Scientist: Which surface does this antibody Fv cover on its target, a LexA DNA-binding domain protein from Caldicellulosiruptor?

The target sequence is MLSERQMHILSFIKSFHEDKKYGPTIKEIADGTGYSTTTVRNELISLEKRGFITRERGKYRTIVIN

The starting design is VH: EVQLQQSGAELVKPGASVKLSCKASGYTFTNGQIHWVKQRPGRGLEWIGRIWIRLDYIKYNLKFKSKATLTVDKPSSTAYMQLSSLTSEDSAVYYCARASDDSPESMDYWGQGTTLTVSS VL: QAVVTQESALTTSPGETVTLTCRSSTGAVTTGNYANWVQEKPRHLFTGLIGGSNTRIPGVPARFSGSLIGNKAALTITGAQTEDEAIYFCALWINYQWVFGGGTKLTVL

Co-folded model of the target and the binder:
Amino acid sequence: MLSERQMHILSFIKSFHEDKKYGPTIKEIADGTGYSTTTVRNELISLEKRGFITRERGKYRTIVIN
Amino acid sequence: EVQLQQSGAELVKPGASVKLSCKASGYTFTNGQIHWVKQRPGRGLEWIGRIWIRLDYIKYNLKFKSKATLTVDKPSSTAYMQLSSLTSEDSAVYYCARASDDSPESMDYWGQGTTLTVSS
Amino acid sequence: QAVVTQESALTTSPGETVTLTCRSSTGAVTTGNYANWVQEKPRHLFTGLIGGSNTRIPGVPARFSGSLIGNKAALTITGAQTEDEAIYFCALWINYQWVFGGGTKLTVL
């Protein structure tokens, strides 16, 4: 089950990509959602493991909702 | 019991549009995705796209991006696919399939299919 | 333009173990391709069996298992039954799209 925090992060990523055509950084997600960068990082790990997002390790702006 | 009930067979003329439906029951409709798949004899299965209902987020196969439009009606738990500018190449059986938000990587339950025939 | 390739047909007998494979033209199949296996029976009866490479969908008989073997996704039926005669499709998540294989017709004699 997706938490409200996870849904908030996913909604931000969706909106960012629709606007910019590339993925947001962790800092941009944190700034846009109001969560700490540590919180965002941990939620992105969980979302990736569960198959909701894809990203390339060590590369900027690669987060994509699957 | 999860069920996806699709609308009945359609016989339409070239150049027309058609709107196919997929009514879901037995689960929380907004906690999932609806995928649409095309089957032609001898041509296997083609993924058309999906709508992730809770996010209102649609992805299309690029081949179908100008052909198909995916929508939902949340109160009736019904997903729709509109196909425009129909040609004989659109004659096929069309399926909807679910992926739940608990297992988004799995197309687990499928509808019975809707046969579309495009004929002059 | 990814192509997903499956055996066109396989024959087995009741009680035998049979393995169907699913190959990607873009490279080795990994967990990031979320391999799905779907069964088609007569009268367009489609049923999901496996998702995420190896996760059995609830209600699917335990004789069905999914795995990654070498560079391919695989569906193994351990102790095939006559009702397993069907067409089996795999689907791989490639370049942000689902791509289906051509299907394997499994005959159980």
């Amino acid at each position: 089950m997706l938490s409200e925090r996870q849904m908030h992060i996913l909604s931000f990523i969706k909106s960012f990509h629709e606007d910019k055509k590339y993925g947001p950084t962790i800092k941009e997600i944190a700034d846009g959602t109001g969560y700490s960068t540590t919180t965002v990082r941990n939620e992105l790990i969980s979302l990736e493991k569960r198959g909701f997002i894809t990203r390339e390790r060590g590369k900027y702006r690669t987060i994509v909702i699957n | 019991e999860v069920q996806l009930q699709q609308s009945g067979a359609e016989l339409v003329k070239p150049g027309a549009s058609v709107k196919l439906s997929c009514k879901a029951s037995g689960y929380t409709f907004t906690n999932g995705q609806i995928h649409w798949v095309k089957q032609r004899p001898g041509r296997g299965l083609e993924w058309i796209g999906r709508i992730w209902i809770r996010l209102d987020y649609i992805k299309y196969n690029l081949k179908f991006k100008s052909k198909a439009t995916l929508t939902v009606d949340k109160p009736s738990s019904t997903a729709y696919m509109q196909l425009s500018s129909l040609t004989s190449e659109d004659s096929a059986v069309y399926y909807c399939a679910r992926a739940s938000d608990d297992s988004p990587e799995s197309m687990d339950y499928w509808g019975q299919g809707t046969t579309l025939t495009v004929s002059s | 333009q990814a192509v997903v390739t499956q055996e066109s047909a396989l024959t087995t007998s009741p009680g035998e173990t049979v393995t169907l494979t699913c190959r990607s033209s873009t490279g080795a199949v990994t967990t990031g391709n979320y391999a799905n296996w779907v069964q088609e029976k007569p009268r367009h009866l489609f049923t999901g069996l496996i998702g995420g490479s190896n996760t059995r969908i609830p209600g699917v008989p335990a004789r069905f298992s999914g795995s990654l073997i070498g560079n391919k996704a695989a569906l193994t039926i351990t102790g095939a039954q006559t009702e397993d005669e069907a067409i089996y499709f795999c689907a791989l998540w490639i370049n942000y799209q689902w791509v289906f294989g051509g299907g394997t017709k499994l005959t159980v004699l």

Colleague: It covers the N-terminus, one face of the first helix and loops near the C-terminus. All structures and binding changes here are computed by a prediction model, not measured. Numbering runs sequentially along each chain, and binder residues are marked VH or VL. Each candidate is compared with the template, the best design so far.

Scientist: Take VH Arg50 to Pro with VH Trp52 to Gly. The arginine hydrogen-bonds to the backbone of target Asn66, and the tryptophan rests on target Leu2, Leu10, Phe52 and Ile65. Describe how this candidate binds.

Colleague: It is predicted to bind far more weakly than the template, with no reliable pose. It gives up both a hydrogen-bond donor and a large ring over a hydrophobic patch, and either loss could be responsible.

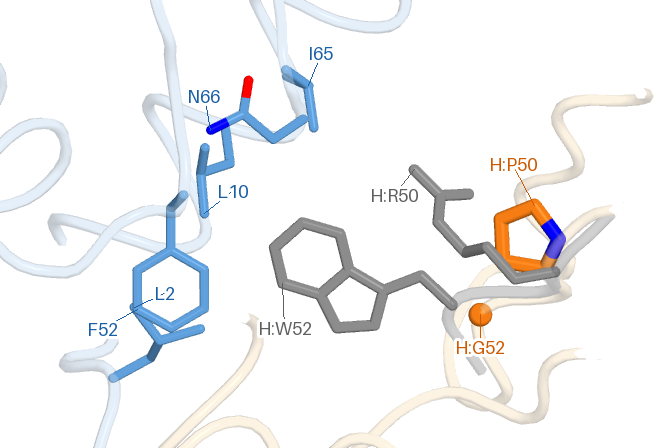
VH Arg50 to Pro and Trp52 to Gly, overlaid on the earlier pose near target Leu10, Phe52 and Asn66, with old side chains gray, new ones orange and target residues blue. The close-ups each come from a single predicted structure, whose polar contacts are dashed; a bond that most other predictions lack is treated as absent in the text.

Scientist: VH Arg54 touches target Met7. VH Leu55 contacts Met7, Leu10 and Ser11, and its backbone hydrogen-bonds to Lys14. With VH Arg54 to His and VH Leu55 to Val, would binding suffer?

Colleague: Yes, severely in the prediction, and the placement becomes uncertain. Both side chains are shorter and may fail to reach the helix.

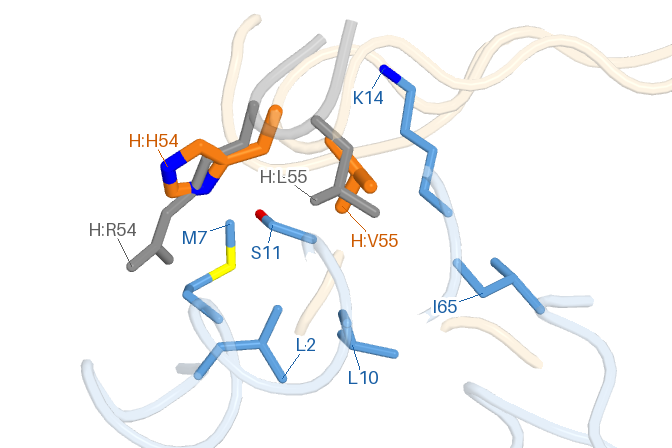
VH Arg54 to His and Leu55 to Val beside target Met7, Leu10 and Ser11.

Scientist: Is VH Asp56 to Gly with VH Asp101 to Ser an improvement? The first aspartate's backbone bonds to target Lys14, while the second only grazes target Leu2, Arg50 and Phe52.

Colleague: No, a large predicted regression, without a dependable pose. Glycine might loosen CDR-H2, but its effect can't be separated from the serine's.

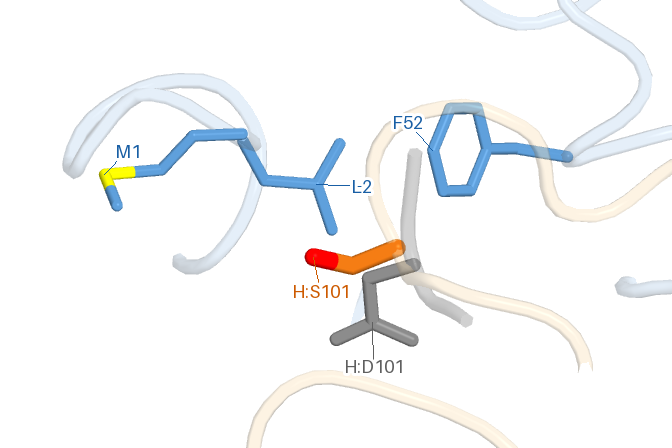
VH Asp101 to Ser near target Met1, Leu2 and Phe52.

Scientist: Now pair VH Leu55 to Val with VH Asp56 to Phe, where both backbones bond to target Lys14. Tighter or looser?

Colleague: Much looser, the model suggests, and it cannot place the binder with confidence. Backbone bonds depend on loop shape, which a beta-branched valine or a bulky ring could disturb.

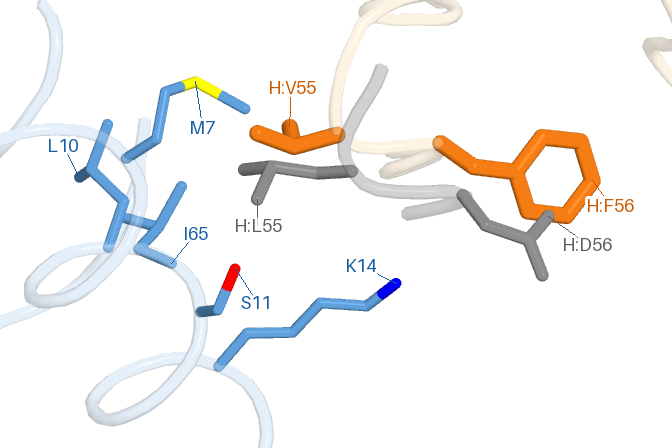
VH Leu55 to Val and Asp56 to Phe near target Met7, Leu10 and Lys14.

Scientist: What is the impact of VH Arg50 to Tyr with VH Asp101 to Tyr? That alters the bond to target Asn66 and the light touch near Leu2.

Colleague: Strongly negative, most likely, as no convincing complex is predicted. Tyrosine may not reproduce the arginine's bond, or the added rings may crowd the interface.

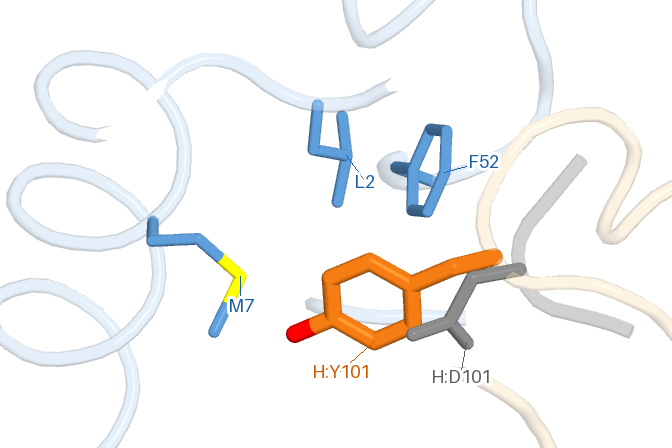
VH Asp101 to Tyr near target Leu2, Met7 and Phe52.

Scientist: VL Trp93 lies against target Asn66. Describe how the VL Trp93 to Gln candidate binds.

Colleague: It is predicted to bind more tightly and becomes the template. Glutamine still lies against Asn66, so the contacts don't explain the gain. A smaller, polar side chain may simply suit that polar chain end.

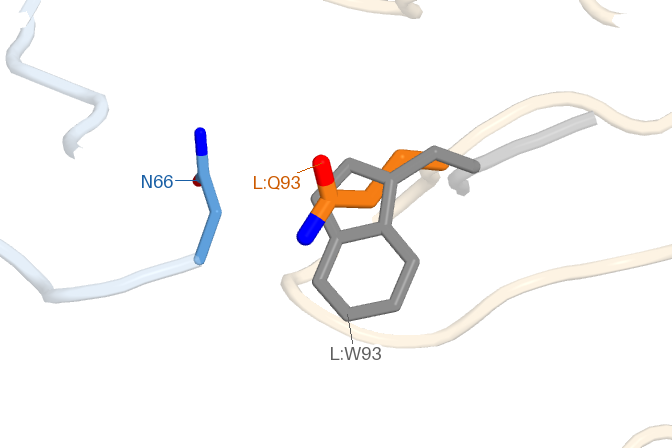
VL Trp93 to Gln beside target Asn66.

Scientist: VH Leu55 sits on the helix, and VH Tyr57 leans on target Lys14 and Ile65. If both became Asp, would binding suffer?

Colleague: Yes, it is expected to suffer badly, with no trustworthy pose. Burying carboxylates against hydrophobic groups is probably costly, even with a lysine nearby.

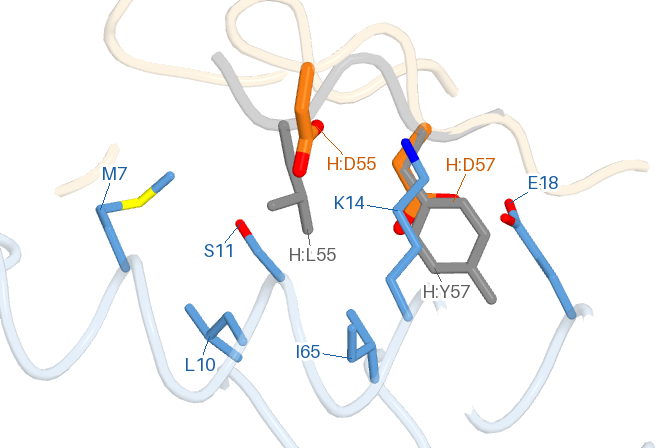
VH Leu55 to Asp and Tyr57 to Asp, overlaid on the earlier pose near target Leu10, Lys14 and Ile65.

Scientist: Does VH Tyr57 to Phe, at that same contact with target Lys14 and Ile65, improve things?

Colleague: No, predicted binding is about the same, so the template keeps tyrosine. Phenylalanine meets both residues, suggesting that the hydroxyl adds little.

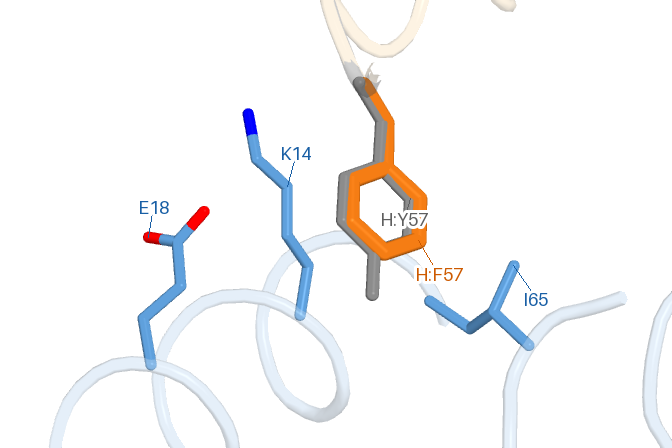
VH Tyr57 to Phe near target Lys14, Glu18 and Ile65.

Scientist: Consider VH Asp101 to Tyr alone, where the aspartate brushes target Leu2, Arg50 and Phe52. Is that tighter or looser?

Colleague: Looser, by the prediction. Tyrosine picks up target Met1 and Leu2, but VH Lys59 and VL Gln93 stop packing against Asn66. The ring may nudge the binder, gaining contact in one place at another's expense.

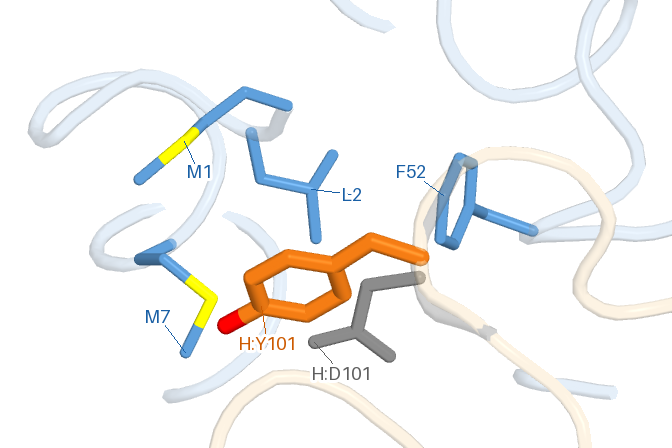
VH Asp101 to Tyr beside target Met1, Leu2 and Phe52.

Scientist: How would you describe the impact of VH Leu55 to Asp alone, replacing the side chain on target Met7, Leu10 and Ser11?

Colleague: Negative, most likely, and the predicted pose is unreliable. This substitution is enough to do harm by itself, presumably because it puts a charge on a largely hydrophobic helix face.

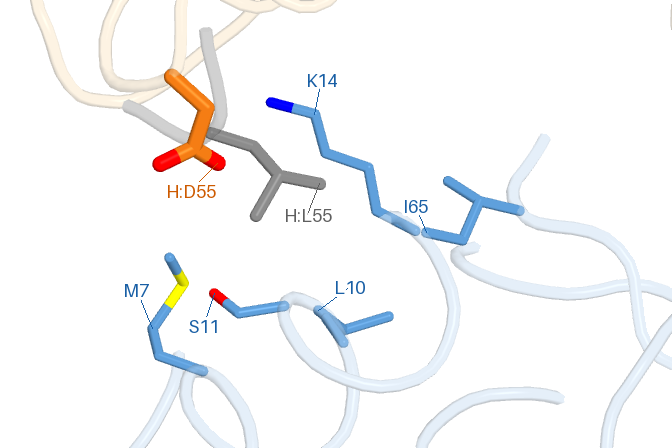
VH Leu55 to Asp, overlaid on the earlier pose near target Met7, Leu10 and Ser11.

Scientist: Next come VH Trp52 to Phe and VL Gly32 to Arg. The tryptophan covers target Leu2, Leu10, Phe52 and Ile65, and the glycine has no lasting contact. Describe the binding.

Colleague: It is predicted to be far tighter, and both substitutions enter the template. Phenylalanine keeps those contacts except Leu10, while arginine reaches target Thr54 and hydrogen-bonds to the backbone of Arg55. VH Arg54 gains a bond to the target's Leu2 backbone, and VH Asp101 settles against target Phe52, although VH Lys59 stops packing on Asn66 and VL Tyr34 leaves Gly51. The smaller ring may let the binder seat better, or the arginine may add an anchor. This candidate can't distinguish the two.

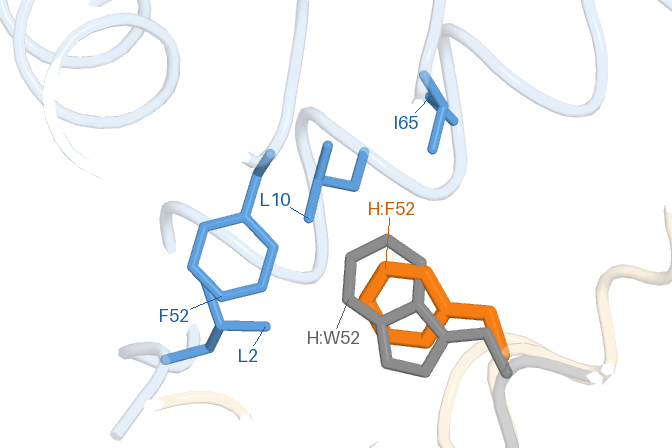
VH Trp52 to Phe among target Leu2, Leu10, Phe52 and Ile65.

Scientist: VH Phe52 now touches target Leu2, Phe52 and Ile65. VH Arg54 bonds to Leu2, forms a salt bridge with Glu4 and contacts Met7. With VH Phe52 to Trp and VH Arg54 to Leu, would binding suffer?

Colleague: Yes, greatly, according to the model. Tryptophan trades target Leu2 for Leu10, and leucine keeps only Met7. VH Leu55 slips off Ser11 and Ile65. New contacts, including a salt bridge from VL Arg32 to target Glu48, don't compensate. Losing the polar links of VH Arg54 is a plausible cause, though the ring changes too.

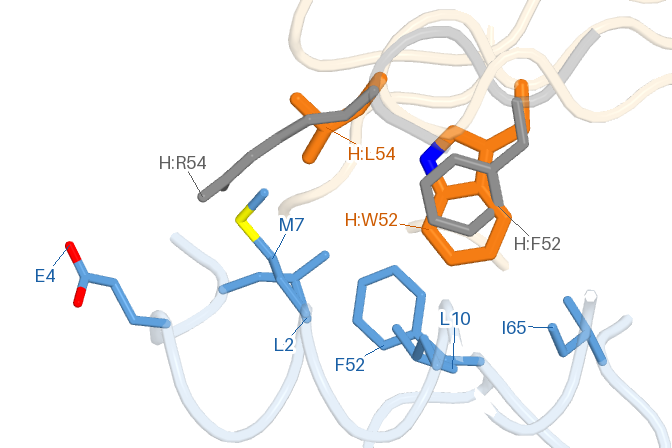
VH Phe52 to Trp and Arg54 to Leu near target Leu2, Glu4, Met7 and Phe52.

Scientist: In this template VH Leu55 touches target Ile65 as well as the helix, and it and VH Asp56 still bond to Lys14. Is VH Leu55 to Gln with VH Asp56 to Trp an improvement?

Colleague: No, a steep predicted regression, with the pose left unresolved. A polar amide may suit the leucine's site poorly, and tryptophan may distort the loop.

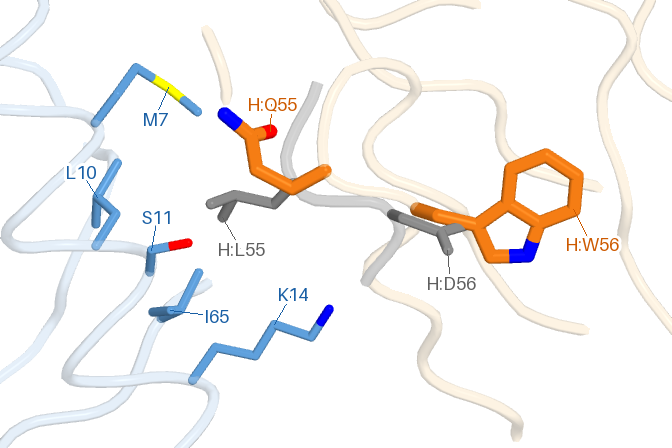
VH Leu55 to Gln and Asp56 to Trp, overlaid on the earlier pose near target Met7, Leu10 and Lys14.

Scientist: VH Pro104 nestles against target Arg50, Gly51 and Phe52, and VL Tyr96 against Val64. Does VH Pro104 to Ser with VL Tyr96 to Gly bind more tightly or more loosely?

Colleague: Far more loosely, as modelled. Serine touches target Arg50 and bonds to its backbone but gives up Gly51 and Phe52, and glycine holds no steady contact. VH Phe52 also loses Ile65. Although VL Tyr34 gains a bond to the target's Glu48 backbone, the new hydrogen bonds apparently cannot replace the lost packing.

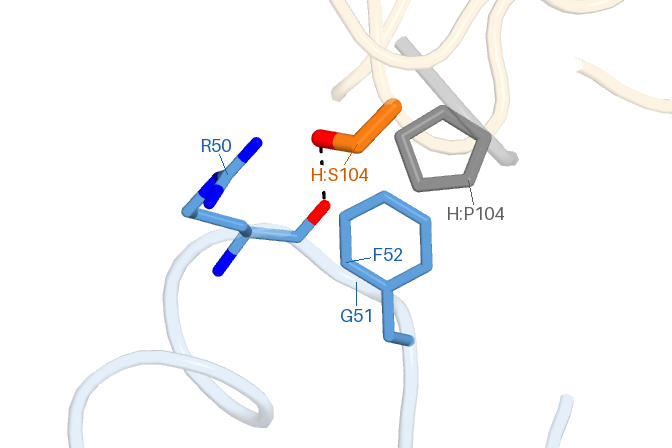
VH Pro104 to Ser beside target Arg50, Gly51 and Phe52.

Scientist: What is the impact of VH Arg54 to Leu alone, at the contact with target Leu2, Glu4 and Met7?

Colleague: Strongly negative, the prediction says. Leucine retains Met7 but can form neither the salt bridge nor the hydrogen bond, and CDR-H3 loses some packing on target Arg50 and Phe52. The arginine's charged tip probably helps position the binder. This substitution could also account for the earlier drop alongside tryptophan.

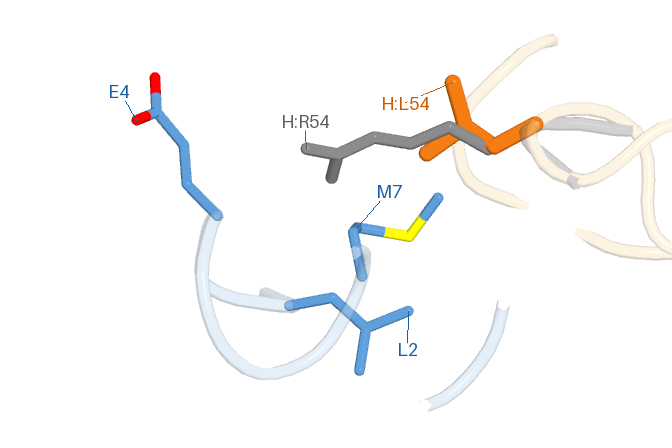
VH Arg54 to Leu near target Leu2, Glu4 and Met7.

Scientist: Describe how the VH Tyr57 to Ile candidate binds, with the ring on target Lys14 and Ile65 replaced.

Colleague: Far more weakly in the model, which finds no secure pose. Since phenylalanine was tolerated on an earlier template, the site seems to need a flat ring, beyond mere hydrophobicity.

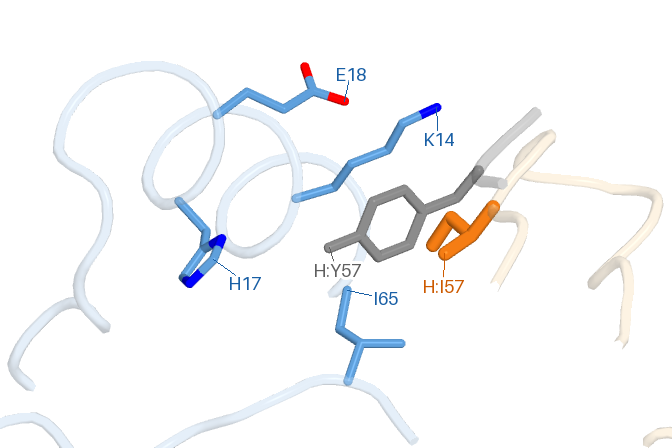
VH Tyr57 to Ile near target Lys14, His17, Glu18 and Ile65.

Scientist: VH Gly32 has no regular target contact, and VH Glu105 only skims target Arg50 and Gly51. With VH Gly32 to Ser and VH Glu105 to Gln, would binding suffer?

Colleague: No, it is predicted to improve, and both substitutions are kept. Serine makes no steady contact, while glutamine meets target Gly51 and hydrogen-bonds to its backbone. VH Lys59 regains its packing on Asn66, though VL Arg32 leaves Thr54 and VL Tyr34 loses bonds to Ile53 and Thr54. An amide can donate a hydrogen bond where a carboxylate cannot, which may help, but an indirect effect of serine remains possible.

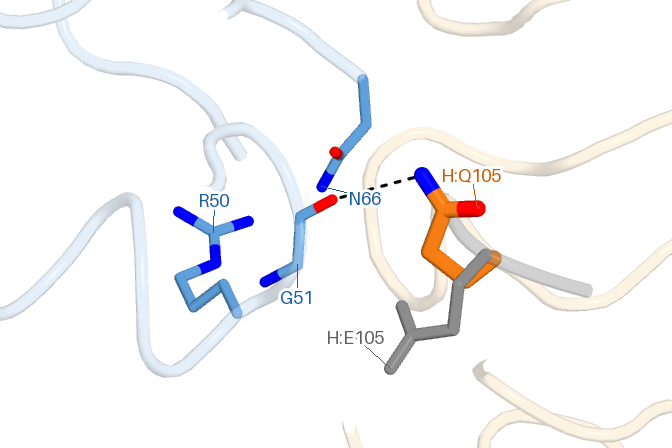
VH Glu105 to Gln near target Arg50, Gly51 and Asn66.

Scientist: Which design is best overall?

Colleague: That last candidate, which has a confidently modelled interface and is predicted to bind far better than the start. It carries VH Gly32 to Ser, Trp52 to Phe and Glu105 to Gln, plus VL Gly32 to Arg and Trp93 to Gln.

Its sequence is VH: EVQLQQSGAELVKPGASVKLSCKASGYTFTNSQIHWVKQRPGRGLEWIGRIFIRLDYIKYNLKFKSKATLTVDKPSSTAYMQLSSLTSEDSAVYYCARASDDSPQSMDYWGQGTTLTVSS VL: QAVVTQESALTTSPGETVTLTCRSSTGAVTTRNYANWVQEKPRHLFTGLIGGSNTRIPGVPARFSGSLIGNKAALTITGAQTEDEAIYFCALQINYQWVFGGGTKLTVL

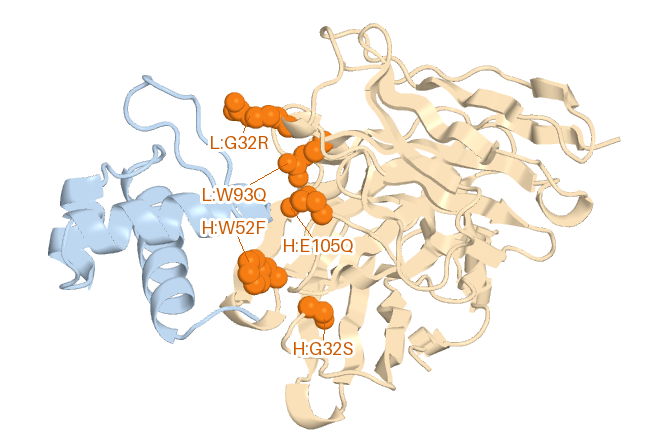
The whole final complex, with the target pale blue, the binder pale orange and side chains that differ from the start as orange spheres.

Scientist: So what does this target want from a binder?

Colleague: The predictions favor a hydrophobic center ringed by polar anchors, with CDR-H2 carrying much of the interface. They favor an aromatic at VH 52 over target Leu2, Leu10, Phe52 and Ile65, leucine at VH 55 on the helix, and tyrosine or phenylalanine at VH 57 against Lys14 and Ile65. Arginine at VH 54 ties down target Glu4 and the Leu2 backbone, and glutamine is preferred to tryptophan at VL 93.

Other preferences are less certain because they come from paired substitutions. These are VH Arg50, VH Gln105 and VL Arg32 as donors to the target's backbone, VH Asp56 beside Lys14, and VH Pro104 and VL Tyr96 packing on the C-terminal loops.

The predictions argue against a carboxylate at VH 55, a bulky ring at VH 101, and aliphatic replacements for the ring at VH 57 or the arginine at VH 54.